# Shaping a nanobody against a bacterial PIN-like domain

The surface this nanobody covers lies on a bacterial PIN-like domain-containing protein. It consists of two helical stretches and their adjoining loops, where aromatic and aliphatic side chains sit alongside polar and charged ones. All structures and binding outcomes here are computed, and none comes from an assay.

Target sequence: MAKTVLFIDFENIQTIDLPTLKDSDVEIKIFVGESQQKIPFDLVRSAQEFGGSIEWVKIDGTGKNALDFHIAFYLGRLSAAAQRSASFIILSKDTGFDPLVRYVKRHHIACRRINSILELSKRGELLTLSNELVDKVMENLSKIHKNRRPRTRKTLHQHIHGLFQKKESEATINTLIDALFVQNKLAEENNKLIYHF

Starting nanobody: EVQLVESGGGQVETGGSLRLSCQASGSLDDLLFVAWFRQRPGKEREFVATIMIASGRTTYGSSVKGRFTISRDNAKSTVYLQMNSLKPEDTAVYYCYALRLGGESWGQGTQVTVSS

Folding the sequences together gives this model.
Amino acid sequence: MAKTVLFIDFENIQTIDLPTLKDSDVEIKIFVGESQQKIPFDLVRSAQEFGGSIEWVKIDGTGKNALDFHIAFYLGRLSAAAQRSASFIILSKDTGFDPLVRYVKRHHIACRRINSILELSKRGELLTLSNELVDKVMENLSKIHKNRRPRTRKTLHQHIHGLFQKKESEATINTLIDALFVQNKLAEENNKLIYHF
Amino acid sequence: EVQLVESGGGQVETGGSLRLSCQASGSLDDLLFVAWFRQRPGKEREFVATIMIASGRTTYGSSVKGRFTISRDNAKSTVYLQMNSLKPEDTAVYYCYALRLGGESWGQGTQVTVSS
């Protein structure tokens, strides 16, 4: 089974909403520098819910770049063990990791750096979702009088499926609908849709 | 597999300097990092210095920071350790280490002896 490994640069990113990763199949390594004297209780409590899926790594070294080589060490070891089936994410605002990320990607291992844990969460992805399919759905629905629009999620799904001539998967259509809810373009009350446009 | 050949070890007086070389059998660009470790008499192997190949970033052990400098020459596929202000406690076998995706390599080591 392919695994996602998340490396967290805690000195750089001290506010981490771990619950947004609940139900994700992710292994987490939180790197704590020598200057970290306290870890917030709520973070420790949240981390305990992950059990063995979280590892705390104390960085034992000097200099501002000690984290880079620790992460590279883990990447080398884990990629060998995973036979290149794992994917890796570095949570850090330090763009100095970008050469490492490019190197790993050149060797056909999925890797990226993100600035915020929200980039991983489904909600964060949905908040920023914008593409031709979303635009087409919004344009189509906006031309329909509110009284004649689909009134339930099921009928909206059928409407969008027909709009795309049945060429888009059920999962794609569900993602589009979820994005409309997260972006507050749709709401639901008593199993009825409320359109905010 | 990357082969590593160290050179430049020897005997030097306290306060002296030495430059170690580590030549890799292939391009350095295939490596994640190159590092130097050392093993002092009766001690476990310890970290000395590293250079991240893609970024050029370097990191040093606390006992050598300010005295040792790691560098590289990509054209020669070689990583250097410039050791200045040497002390008797720097006496050790120095090992070159390289990590690539899928494997690691160690050199055979070179002896550095710092006399009083």

The binder's CDR1 loop meets target F69, A72, F73 and Y103. CDR2 covers the region around target N65, D68 and P99, and CDR3 reaches target G76, H107 and I109. Every swap is in the binder, and each mutant is built on and compared with the current lead, the best design so far.

## T50→W/L101→D

Binder T50 in CDR2 rests on target F69, and L101 in CDR3 lies against target Y103, H107 and I109. Per the model, the pair probably impairs recognition severely. No reliable bound arrangement emerges. A carboxylate in a largely nonpolar site could be costly, as could tryptophan's bulk, but the effects cannot be separated.

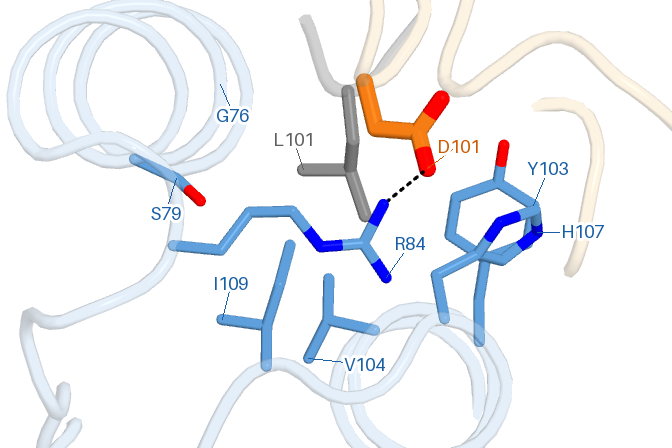
L101→D near target Y103, H107 and I109, with the old side chain gray, the new one orange and target residues blue. Here and below, any dashes link polar atoms that lie close in one sampled model; the discussion ignores those that don't recur across predictions.

## M52→F/L99→P

Binder M52 in CDR2 touches target D68 and A72, while L99 in CDR3 touches target F73 and G76. Predicted binding trails far behind that of the current lead, and the mutant cannot be placed with confidence. The rigid ring may fit poorly, or proline may distort CDR3.

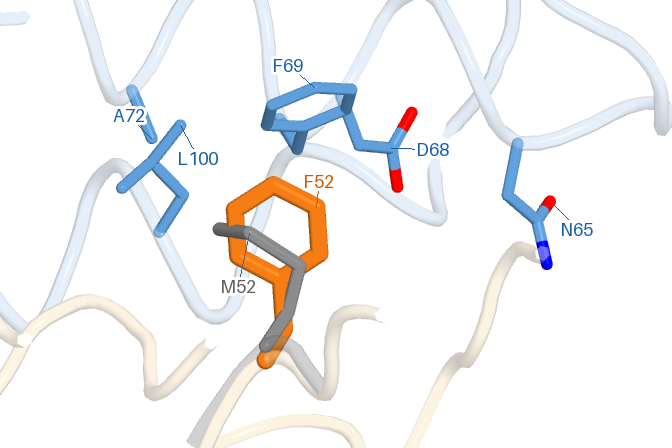
M52→F, laid onto the earlier design's pose, near target D68, F69 and A72.

## L32→D

Binder L32 in CDR1 leans on target Y103. Upon this swap, the complex is predicted to form far less readily. Its geometry is uncertain, but aspartate probably pays to shed water beside the aromatic ring without replacing leucine's nonpolar contact.

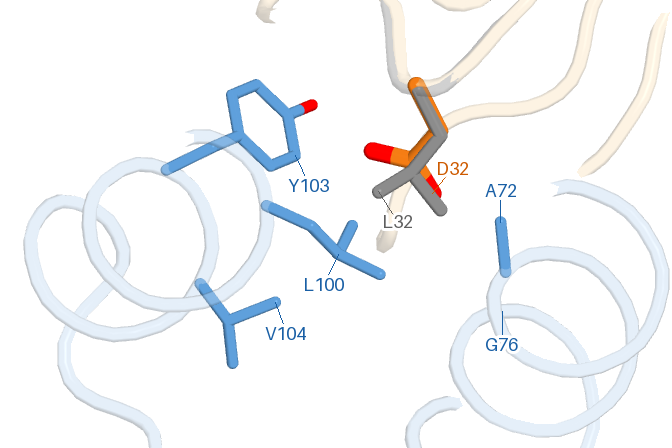
L32→D, laid onto the earlier design's pose, near target A72, L100 and Y103.

## F33→P/R57→K

Binder F33 in CDR1 covers target F69, A72 and F73. R57 in CDR2 forms salt bridges with target D68 and D94 and touches N65 and G96. The model suggests that these swaps greatly impair recognition, and it finds no dependable pose. Either the lost ring or the shorter cation could be responsible.

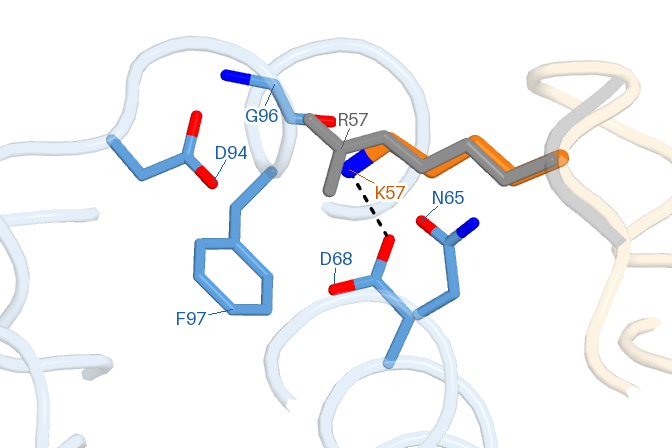
R57→K near target N65, D68, D94 and G96.

## M52→R

Binder M52, beside target D68 and A72, now changes alone. Computed binding falls far short of the current lead's, with no trustworthy placement. Despite the nearby aspartate, this spot may prefer an uncharged, flexible chain.

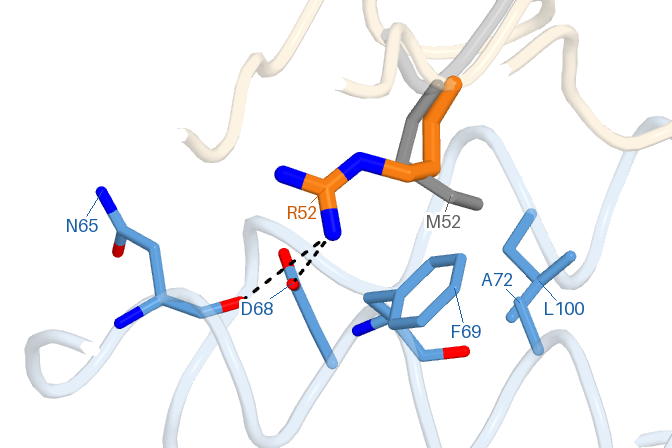
M52→R near target D68, A72 and L100.

## T59→A

Binder T59 in CDR2 hydrogen-bonds to the backbone of target N65 and touches A66. With alanine, the complex is expected to form more readily, and this mutant becomes the current lead.

A59 touches target N65, and the backbone of binder T58 gains a hydrogen bond to it. Binder R57 loses its packing against target D68 but keeps the salt bridge. The smaller side chain may let the strand settle differently against the target loop.

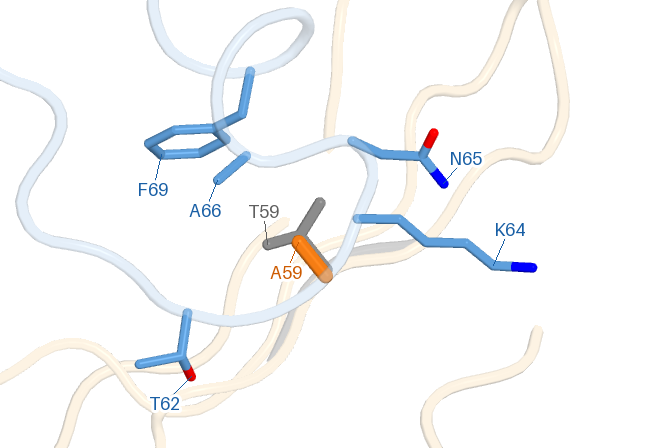
T59→A near target K64, N65 and A66.

## T50→F/L99→G

Binder T50 contacts target F69, and L99 contacts target F73 and G76. Per the model, the pair probably enhances recognition greatly. Both swaps join A59 in the current lead.

F50 spans target D68, F69 and A72, while G99 makes no lasting contact. Binder F37 now reaches target F69, and binder L32 gains contact with A72 and a backbone hydrogen bond to Y103. Phenylalanine may fill spare room while glycine allows a closer approach, though neither can be credited alone.

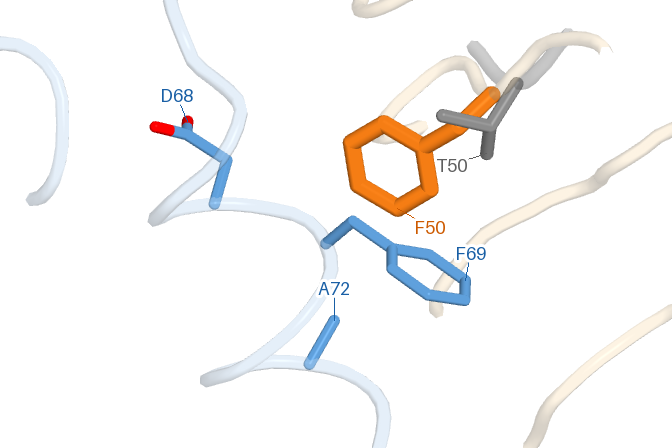
T50→F near target D68, F69 and A72.

## L101→W/E104→W

Binder L101 now nestles among target L75, Y103, V104, H107 and I109, while its CDR3 neighbor E104 only grazes target R77. Predicted binding lags far behind the current lead's.

W101 gains target S79 but loses Y103, and W104 remains marginal. The backbone hydrogen bond between binder G102 and target G76 disappears, suggesting that the large ring at 101 displaces the loop.

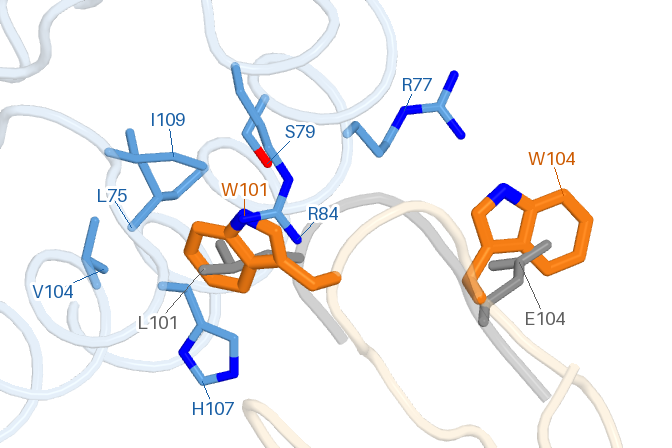
L101→W/E104→W near target L75, R77, H107 and I109.

## R57→K/A59→M

Binder R57 pairs with target D68 and D94 and hydrogen-bonds to N65 and the G96 backbone. Binder A59 touches N65. Upon these swaps, the modelled complex forms less readily.

K57 keeps the D68 salt bridge but neither the D94 bridge nor the hydrogen bonds. M59 reaches target A66 and F69, while binder F37 and F50 lose contacts. Lysine probably cannot reproduce arginine's branched network, and methionine may crowd the aromatic cluster.

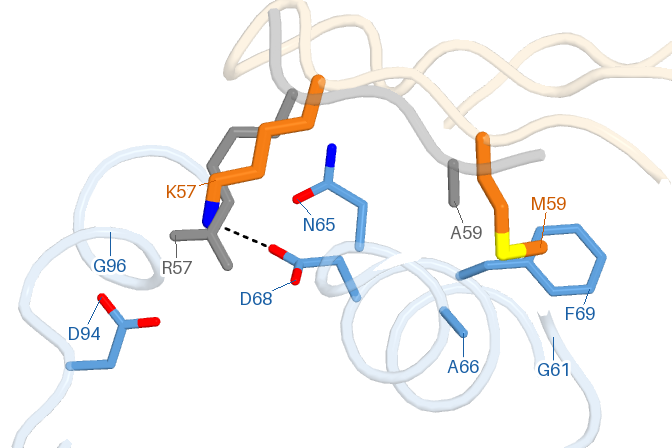
R57→K/A59→M near target N65, D68, F69 and D94.

## F50→K

Binder F50 lies across target D68, F69 and A72. By the model's account, lysine probably impairs recognition sharply. K50 retains only F69 and forms no salt bridge with D68. Binder F47 leaves F69, and L32 and L101 also lose contacts. A charge seems poorly suited to this aromatic cluster.

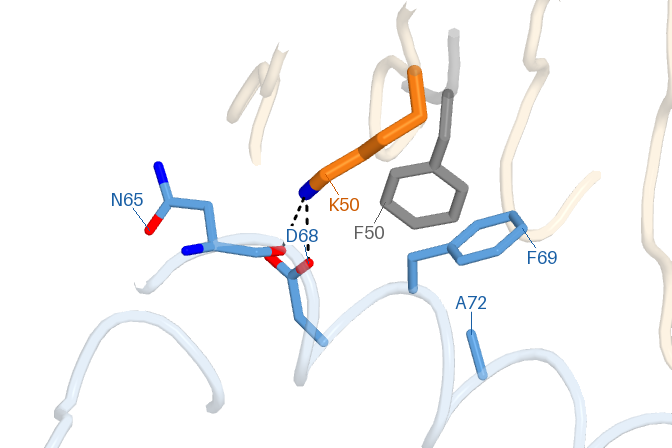
F50→K near target D68, F69 and A72.

## L101→Y

Binder L101 occupies the hollow lined by target L75, Y103, V104, H107 and I109. The mutant's computed binding trails the current lead's by a wide margin.

Y101 keeps H107 and I109 and makes a backbone hydrogen bond to Y103, but trades L75 and V104 for target S79 and R84. Binder G102 loses its bond to target G76. The ring apparently cannot sit as deeply as leucine.

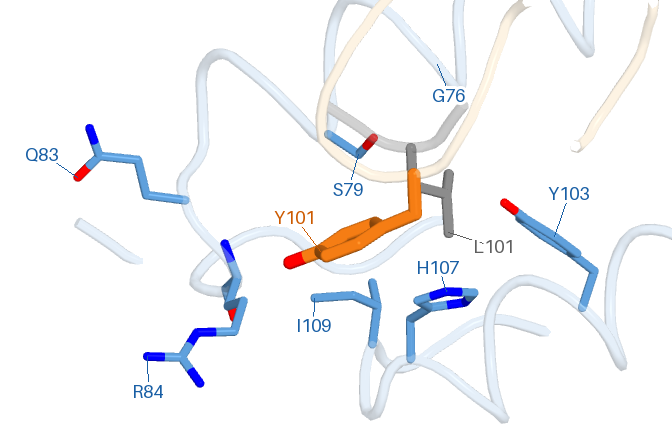
L101→Y near target S79, R84, H107 and I109.

## F50→V/L101→Y

Binder F50 covers target D68, F69 and A72, and L101 fills the hollow by target V104. With both swapped, the complex is predicted to form much less readily.

V50 reaches only F69, and Y101 again misses L75 and V104. New contacts from binder M52 to target F69 and binder K65 to target T62 do not appear to compensate. Since tyrosine alone is already costly, valine's share is unclear.

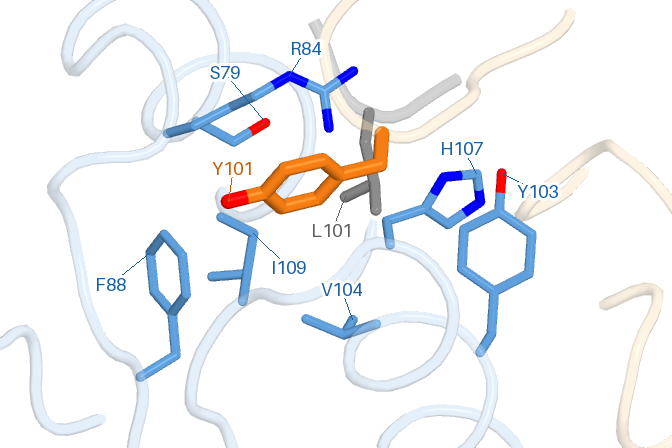
L101→Y near target S79, Y103, H107 and I109.

## A59→T

This swap restores the original threonine where binder A59 touches target N65. Per the model, it probably leaves recognition intact, and the current lead keeps alanine.

T59 touches target N65 and A66 and hydrogen-bonds to the K64 backbone. Alanine's earlier advantage thus seems to depend on the surrounding interface, which now includes F50 and G99.

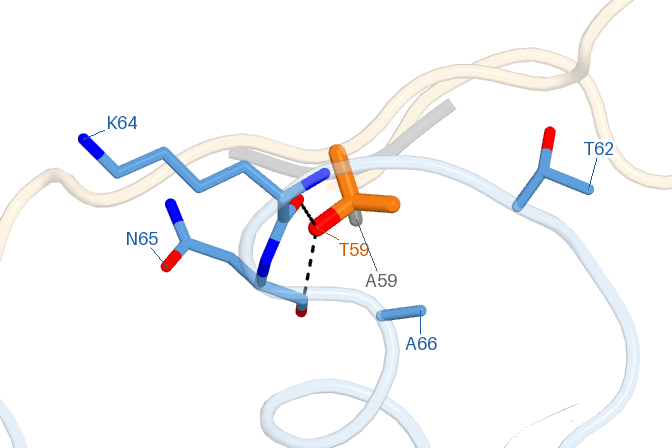
A59→T near target K64, N65 and A66.

## F50→W

Binder F50, against target D68, F69 and A72, becomes a larger aromatic. Predicted binding trails that of the current lead. W50 touches only F69, binder L32 and F37 lose packing contacts, and R57 loses its hydrogen bond to target N65. The indole is probably too bulky to let its neighbors settle.

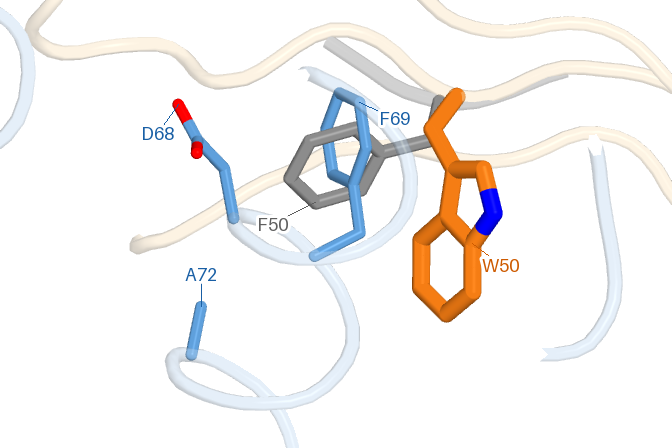
F50→W near target D68, F69 and A72.

## D30→Y/L101→Y

Binder D30 in CDR1 hydrogen-bonds through its backbone to target Y103, which also lines the hollow holding binder L101. Upon these swaps, the computed complex forms far less readily.

Y30 preserves the backbone bond. Y101 again withdraws from target L75 and V104, and binder L32 and G102 lose their backbone bonds to the target. Tyrosine at 101 could account for the drop by itself.

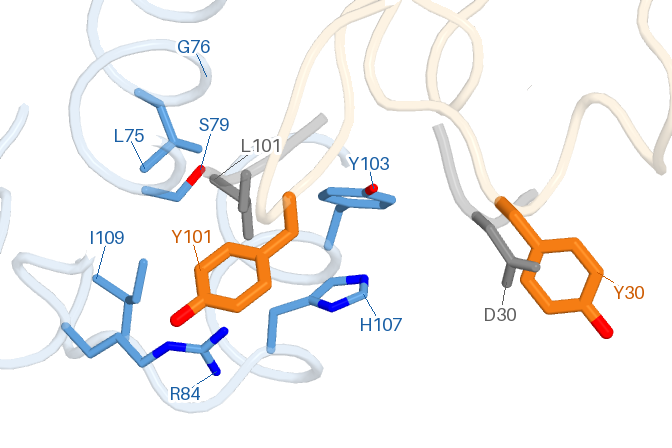
D30→Y/L101→Y near target S79, Y103, H107 and I109.

## G102→S

The backbone of binder G102 in CDR3 hydrogen-bonds to target G76 and S79. The model indicates that serine probably enhances recognition, and the swap is carried into the current lead.

S102 itself only brushes target A80 and R84. Binder L101 gives up target L75 but gains backbone hydrogen bonds to S79 and A80, and binder E104 forms a salt bridge with target R77. The benefit likely comes from a repositioned loop.

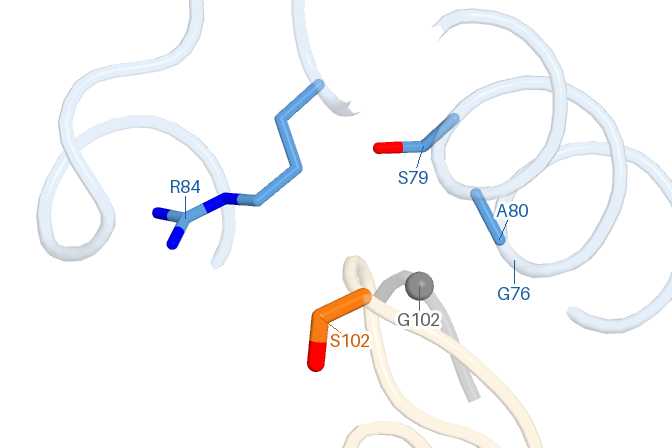
G102→S near target G76, S79, A80 and R84.

## L32→M/L101→R

Binder L32 contacts target A72 and Y103. L101 sits in its hollow, with backbone bonds to target S79 and A80. Predicted binding falls far below that of the current lead.

M32 adds target G76 and L100 but loses its backbone bond to Y103. R101 keeps only H107 and I109 and brings its charge close to target R84. Repulsion and lost packing are plausible causes, though methionine may contribute.

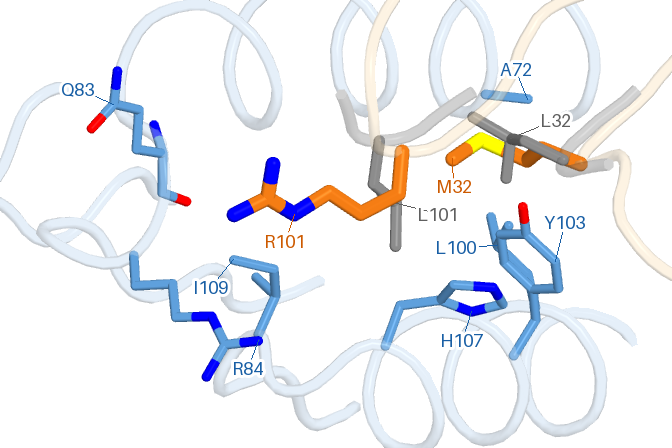
L32→M/L101→R near target R84, L100, Y103 and H107.

## The resulting design

The best design carries T50→F/T59→A/L99→G/G102→S. It is predicted to bind far better than the starting nanobody, with a confidently modelled interface.

Final sequence: EVQLVESGGGQVETGGSLRLSCQASGSLDDLLFVAWFRQRPGKEREFVAFIMIASGRTAYGSSVKGRFTISRDNAKSTVYLQMNSLKPEDTAVYYCYAGRLSGESWGQGTQVTVSS

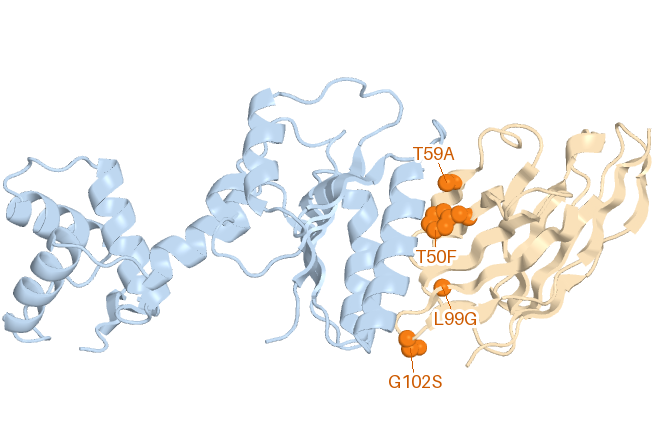
The whole final complex, with the target pale blue, the binder pale orange and side chains that differ from the start as orange spheres.

## What this target wants from a binder

The predictions favor an aromatic cluster over target F69, A72 and F73, supplied by binder F33, F37, F47, F50 and Y97. At position 50, phenylalanine is preferred to both bulkier tryptophan and charged lysine. Nearby, they favor nonpolar L32 and M52, where the charges tried are very costly.

At binder 101, leucine best suits the modelled hollow around target Y103, V104, H107 and I109. Every mutant with an aromatic or charged residue there fares far worse, although only tyrosine is tested alone. Arginine at binder 57 appears suited to bridging target D68 and D94, with the caveat that lysine is only tried alongside other swaps.

Finally, the predictions favor small residues at binder 59, 99 and 102, which may help their neighbors and the backbone meet the target: alanine or threonine at 59, glycine at 99 in company with F50, and serine at 102. They give no support to proline at 33 or 99, or to extra bulk or charge in the nonpolar sites.